User: The target is the serine-protein kinase RsbW from Eubacterium: MSEMSCSTCRSLQGETVHISLPSLPQFVSLARLTVASVGNIVGFSIDVVEDLKVAVSEACTNALRHGCSSEQCYDLYYQLDQDKLTIRVEDSGEGYEPESISEPELPGNQAGGFGLFIIKSLMDEVEIVSNKGMGTSITMVKYLRT

The starting design is a 73-residue minibinder: MSESDRRRRRRRRRLRRRYRRLRRRLRAYIWQLWDIEENKEGKNEESEEKIEELMQEIAELLIELMKLKKEEQ

This is the structural model for those sequences.
């Protein structure tokens, strides 16, 4: 099957999809549907798209746990590039001190479950930025393998 | 291509296949856990036991995946 090419389709640099979701568990599926759509556009395999869906779900669950009322939203930014997909999940909750975000060395009996370990196991790069009173931002990157 | 290059390629392929298999198992356990949490209508000893078992399996898989990721680097 030959690859279809058009001038605009070959330049995906900087395209960003932004969604804002109410802080309610039932909207996490919309984040999953969106990442599946943008992942297909970038060209990820079905296997990788399933990884993306789980990673995004865990990042959304993290945003829900930071304790905002249902009137607050959290934001997802899906940045599409030719060789990667970058996903940033931001909440405007409490945040926490940078020192308090030190990662445990092993998964186990840690507060908040396994979310970060799951994300790090499935994604190529993960960056977390959190400051007290400023919320938390999780940035995840998956590279397209050629 | 040298013999050492061929050996490195074979090892990378084996690690990638194992990594893929473990990711699929991890996802399967995570979906089972989410399914139980979605259908949890009341306190149930069977559900709590299943959750604990899944949590243990997930923890073991995460440890293995972290090790494999370090080896690929």
């Amino acid at each position: 099957m030959s690859e279809m090419s058009c001038s605009t389709c070959r330049s995906l640099q900087g395209e960003t999809v932004h969604i804002s979701l109410p802080s309610l568990p039932q909207f996490v599926s919309l984040a999953r549907l969106t990442v599946a759509s943008v992942g297909n556009i970038v060209g990820f395999s079905i296997d990788v798209v399933e990884d993306l869906k789980v990673a995004v779900s865990e990042a959304c669950t993290n945003a829900l746990r930071h304790g905002c009322s249902s009137e607050q939203c959290y934001d997802l930014y899906y940045q599409l590039d030719q060789d990667k997909l970058t996903i940033r999940v931001e909440d405007s909750g409490e945040g926490y001190e940078p020192e308090s975000i030190s990662e445990p060395e092993l998964p186990g009996n840690q507060a908040g479950g396994f979310g970060l370990f799951i994300i790090k196991s499935l994604m190529d790069e993960v960056e977390i930025v959190s400051n007290k009173g400023m919320g938390t931002s999780i940035t995840m990157v998956k590279y397209l393998r050629t | 291509m040298s013999e050492s290059d061929r050996r490195r390629r074979r090892r990378r392929r084996r690690l990638r296949r194992r990594y893929r298999r473990l990711r699929r198992r991890l996802r399967a356990y995570i979906w089972q856990l989410w399914d139980i949490e979605e259908n949890k209508e009341g306190k149930n000893e069977e559900s709590e036991e299943k959750i604990e078992e899944l949590m243990q399996e997930i923890a073991e898989l995460l440890i293995e995946l972290m090790k494999l990721k370090k080896e690929e680097q």

Where do they meet?

Expert: Mostly along target helices. The binder's first helix sets Arg23, Arg24 and Arg27 against the target's acidic Asp47 and Asp51, while its second covers the target's hydrophobic Phe114, Phe117 and Ile118. All structures and outcomes here come from computation, with nothing measured experimentally.

User: What does R16K+Y19F+R27F+L65Y do?

Expert: It is predicted to bind far worse, with no reliable placement on the target. Binder Arg27 forms salt bridges with target Asp47 and Asp51, and binder Tyr19 hydrogen-bonds to the backbone of target Ser121. Phenylalanine can do neither, though four simultaneous mutations leave the cause open.

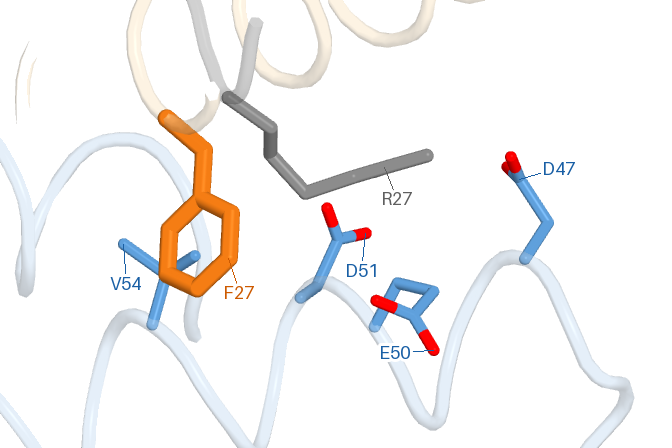
R27F overlaid on the incumbent's pose near target Asp47, Glu50, Asp51 and Val54, with the old side chain gray, the new orange and target residues blue. The close-ups each come from a single predicted structure, whose polar contacts are dashed; only those that persist from model to model count as bonds in the text.

User: And R16L+R23L+R24Q+L62H?

Expert: This mutant is also predicted to bind far worse, and its position is uncertain. It removes the salt bridges of binder Arg23 and Arg24, and puts polar histidine where binder Leu62 meets target Phe114, Phe117 and Ile118. Either change could be costly.

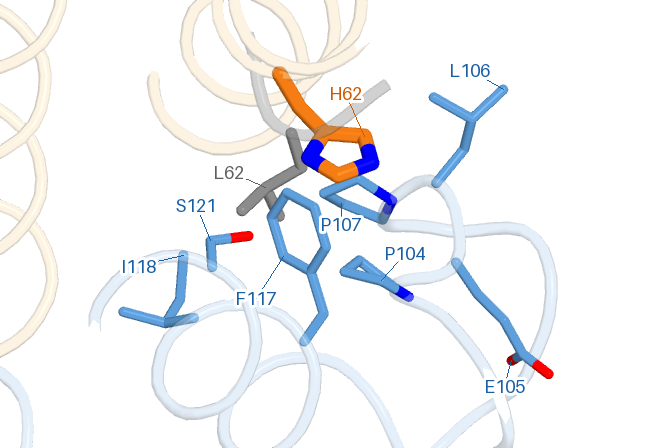
L62H near target Phe117, Ile118 and Ser121.

User: How about Y19W+L26F+R27L+I58L?

Expert: Predicted binding is much worse, with no dependable pose. Leucine cannot replace binder Arg27's charge, and the other mutations reshape contacts with target Ser121, Leu122 and Phe114.

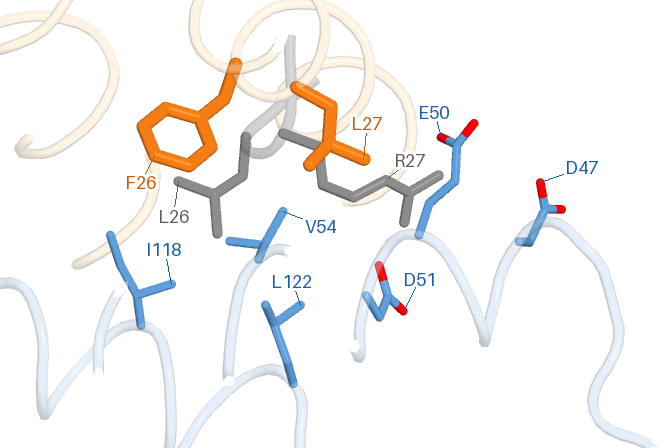
R27L and L26F near target Asp47, Asp51 and Leu122.

User: What about R16Y alone?

Expert: It is predicted to bind about as well as the incumbent, which stays. Binder Arg16 only grazes target Arg145 and tyrosine finds no lasting partner, so this position seems peripheral.

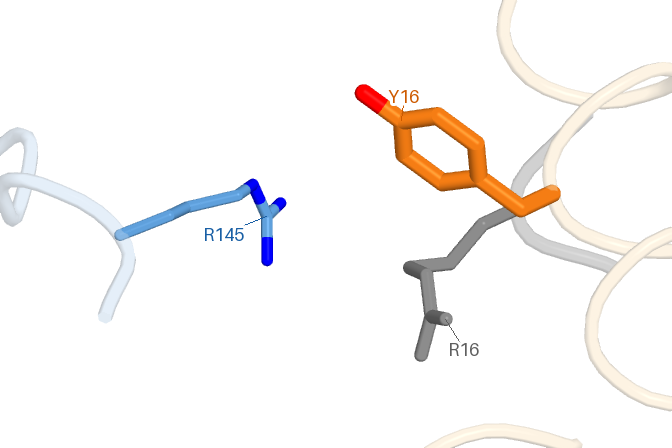
R16Y beside target Arg145.

User: R24L+R27P+I58K+M66L?

Expert: The mutant is predicted to bind far worse and cannot be placed reliably. The binder gives up two arginines that pair with target Asp47. Proline may also disrupt its first helix, and Lys58 brings charge to a hydrophobic contact with target Phe114.

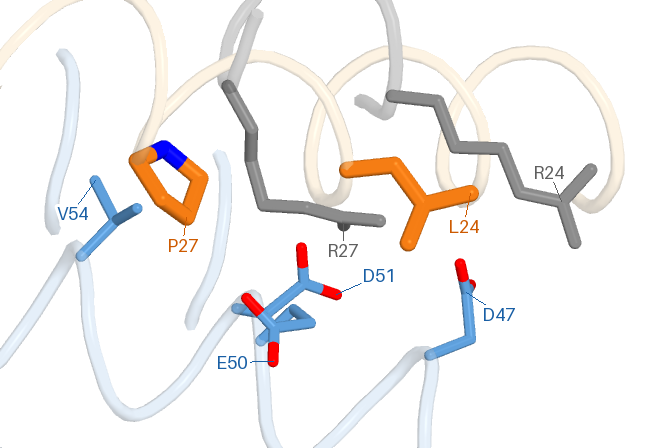
R27P and R24L overlaid on the incumbent's pose near target Asp47 and Asp51.

User: What happens with R16K+Y19H+R27G+L62I?

Expert: Much worse binding is predicted, again without a trustworthy pose. Glycine erases binder Arg27's salt bridges and its packing against target Glu50 and Val54. The effect of L62I cannot be separated from that loss.

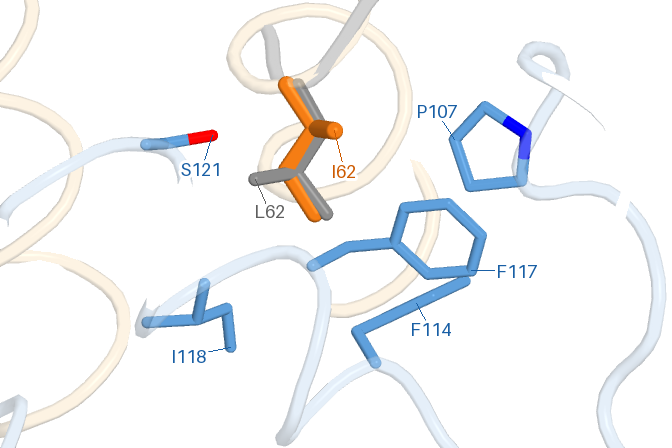
L62I near target Phe114, Phe117 and Ile118.

User: And R16Q+R23K+W31Y+I58A?

Expert: It is predicted to bind worse. Binder Lys23 keeps the salt bridge to target Asp51 but loses the one to Asp47, and lies near the like-charged target Lys142. Binder Ala58 hardly reaches target Phe114. Binder Tyr31 trades contact with target Arg32 for Val54 and a hydrogen bond to Glu50, apparently too little to compensate.

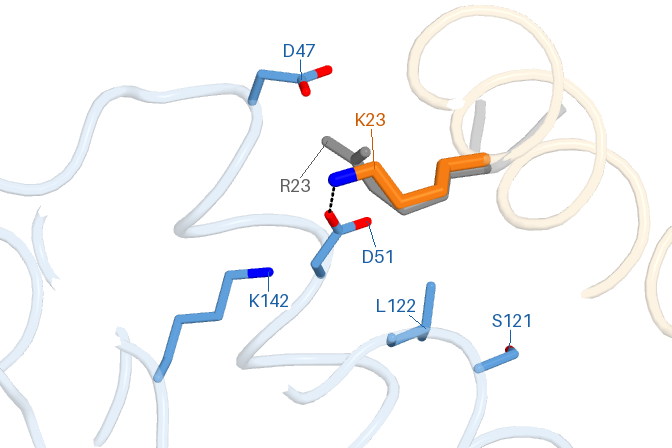
R23K near target Asp47, Asp51, Leu122 and Lys142.

User: How does R16V+R24G+I58V+I63D fare?

Expert: It is predicted to bind far worse, with no clear docking position. Glycine removes binder Arg24's salt bridge to target Asp47, valine shortens the side chain facing target Phe114, and aspartate puts charge near target Leu106. The damage may be shared.

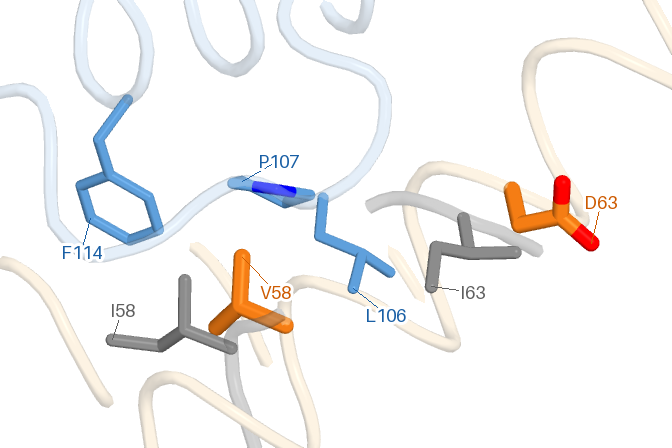
I58V and I63D near target Leu106, Pro107 and Phe114.

User: What does R23Y do?

Expert: This single mutation is predicted to make binding far worse. Binder Arg23 bridges target Asp47 and Asp51 and rests against Leu122. With tyrosine the binder adopts a different pose, in which the ring meets target Val54, Glu58 and Ile118 and hydrogen-bonds to Glu58. The arginine therefore seems to help hold the original alignment.

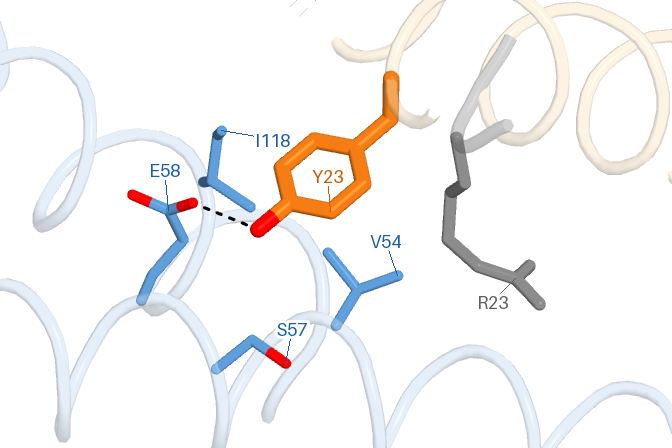
R23Y near target Val54, Ser57, Glu58 and Ile118, with the old binder overlaid on the new pose.

User: And R27Q?

Expert: It is predicted to bind far worse, and no reliable pose remains. Glutamine can hydrogen-bond, but it is shorter and neutral, so it cannot form binder Arg27's salt bridges to target Asp47 and Asp51. Losing this arginine is enough on its own, which may explain the earlier mutants lacking it.

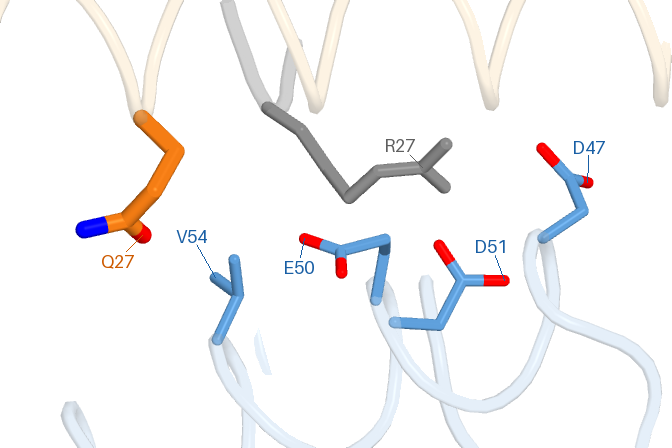
R27Q overlaid on the incumbent's pose near target Asp47, Glu50, Asp51 and Val54.

User: What about M1P+Y29R+W34R+M55E?

Expert: Predicted binding is essentially unchanged, so the starting design remains the incumbent. Binder positions 1 and 29 make no stable contact before or after. At binder position 34, packing against target Val54 and Ser57 gives way to a salt bridge with Glu58 and possible repulsion from Arg32, which may cancel out. Binder Glu55 still lies against target Phe114.

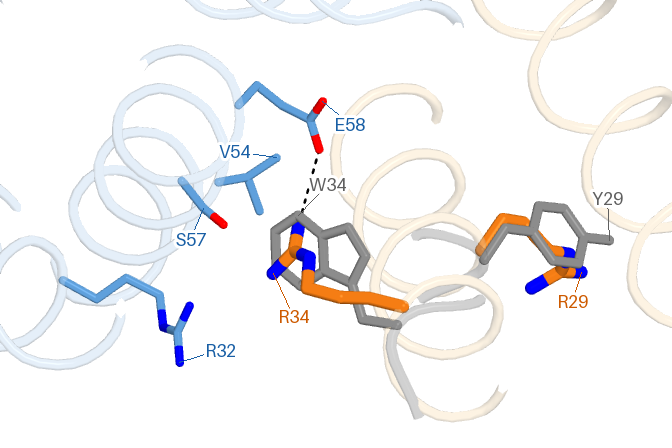
W34R and Y29R with target Arg32, Val54, Ser57 and Glu58.

User: Y19P+R20T+R24M+K69R?

Expert: This one is predicted to bind worse. Binder Pro19 loses the hydrogen bond to target Ser121, while binder Thr20 and Met24 only brush target Asp47, giving up a salt bridge. Binder Arg23 also loses packing against target Asp51, although binder Trp34 gains contact with target Glu58. Binder Arg69 preserves the hydrogen bonds to the backbone of target Lys120 and Met123, so the cost probably lies in the first helix.

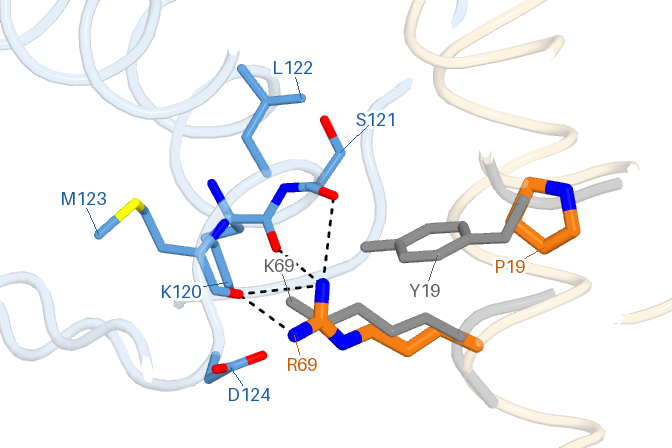
K69R and Y19P near target Lys120, Ser121 and Met123.

User: How about M55V?

Expert: It is predicted to bind about the same, and is not kept. Valine touches target Phe114 as methionine does, suggesting that this binder position is undemanding.

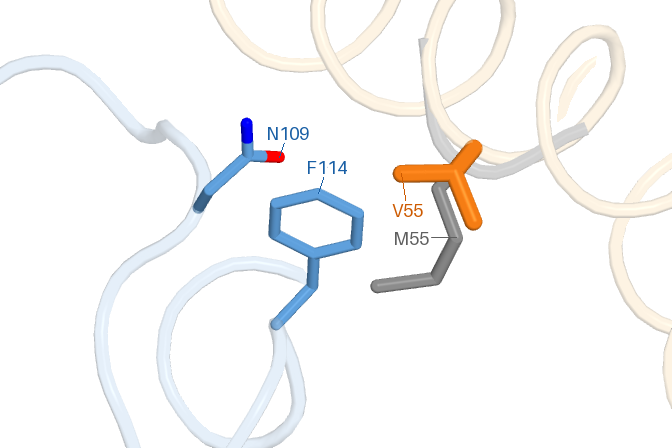
M55V near target Asn109 and Phe114.

User: And L65I?

Expert: The mutant is predicted to bind better and becomes the incumbent. Both leucine and isoleucine sit against target Ser121, so that contact does not explain the gain. Branching closer to the backbone may subtly alter the fit.

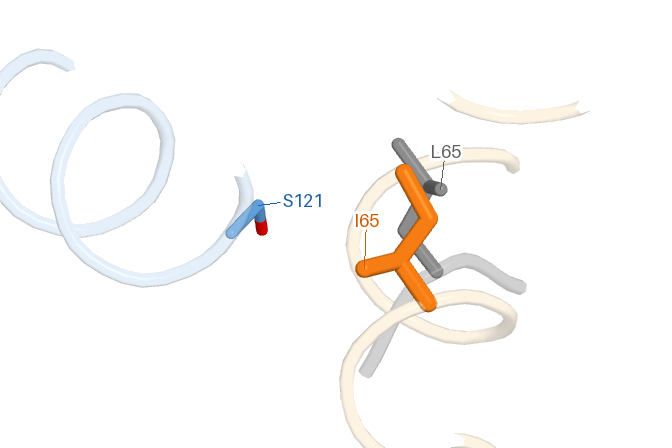
L65I beside target Ser121.

User: What does R20Q+R23K+R27N+A59V do?

Expert: It is predicted to bind far worse than the new incumbent, with no convincing pose. Three binder arginines facing target Asp47 change together, and asparagine lacks Arg27's reach and charge. Any effect of binder Val59 near target Phe114 is obscured.

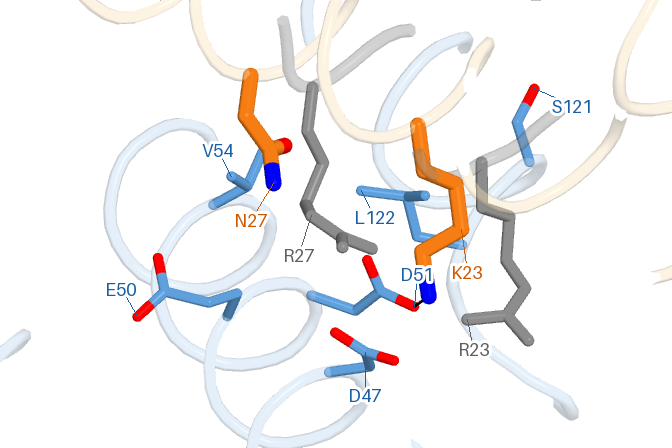
R23K and R27N near target Asp47, Asp51 and Leu122.

User: What about I30V+M55E+L62I+M66F?

Expert: Better binding is predicted, and all four mutations join L65I in the incumbent. Binder Met66 only skims target Lys120 and Ser121, whereas phenylalanine lies against both and against Phe117. The other three lose contacts: binder Val30 with target Val54, binder Glu55 with target Pro107, and binder Ile62 with target Pro104 and Ile118. Meanwhile, binder Trp31 reaches target Val54, and binder Trp34 hydrogen-bonds to target Glu58. The new aromatic packing is a plausible contributor, but no mutant isolates it.

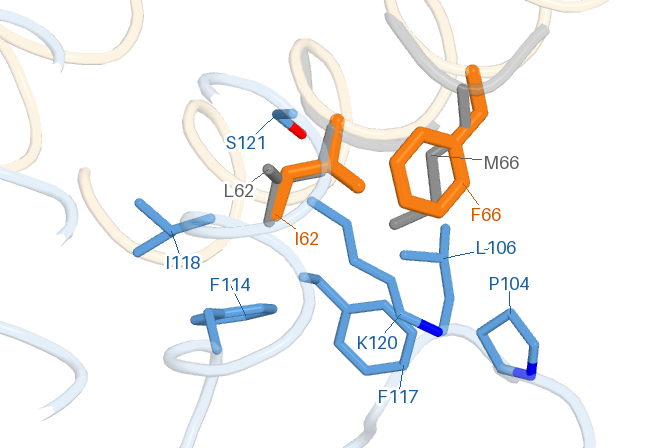
L62I and M66F near target Phe114, Phe117, Lys120 and Ser121.

User: And R27Y+I58L+I63V+K69A?

Expert: It is predicted to bind far worse and has no dependable placement. Tyrosine forfeits binder Arg27's salt bridges, and alanine removes the side chain of binder Lys69, which bonds to the target backbone. Contacts with target Phe114 and Leu106 may suffer too.

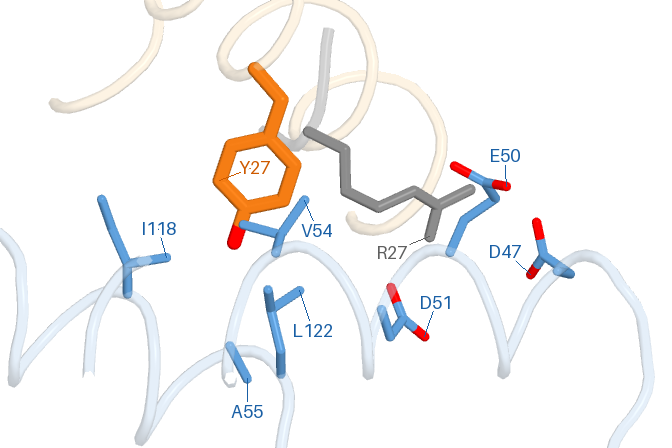
R27Y overlaid on the incumbent's pose near target Asp47, Glu50, Asp51 and Val54.

User: Which design is best overall?

Expert: The one carrying I30V+M55E+L62I+L65I+M66F, which is predicted to bind far better than the start, with a confidently modelled interface: MSESDRRRRRRRRRLRRRYRRLRRRLRAYVWQLWDIEENKEGKNEESEEKIEELEQEIAELIIEIFKLKKEEQ

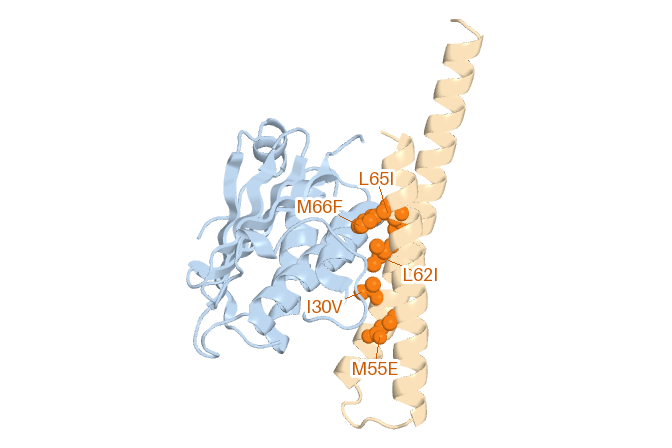
The final complex, with the target pale blue, the binder pale orange and side chains that differ from the start as orange spheres.

User: What does this target want from a binder?

Expert: The predictions favor long, positive side chains against target Asp47 and Asp51, above all arginine at binder positions 23 and 27. Binder Arg20, Arg24 and Tyr19 may add support, though they only change in groups.

Over target Phe114, Phe117 and Ile118, they favor hydrophobic packing from binder Val30, Ile58, Ile62 and Phe66, with Ile65 against target Ser121. Lysine or arginine at binder position 69 can hydrogen-bond to the target backbone, while positions 16 and 55 appear tolerant.

Avoid neutral replacements for Arg23 and Arg27. On weaker evidence from combined mutations, also avoid proline or glycine in the binder's first helix, and small or polar side chains at its positions 58 and 62.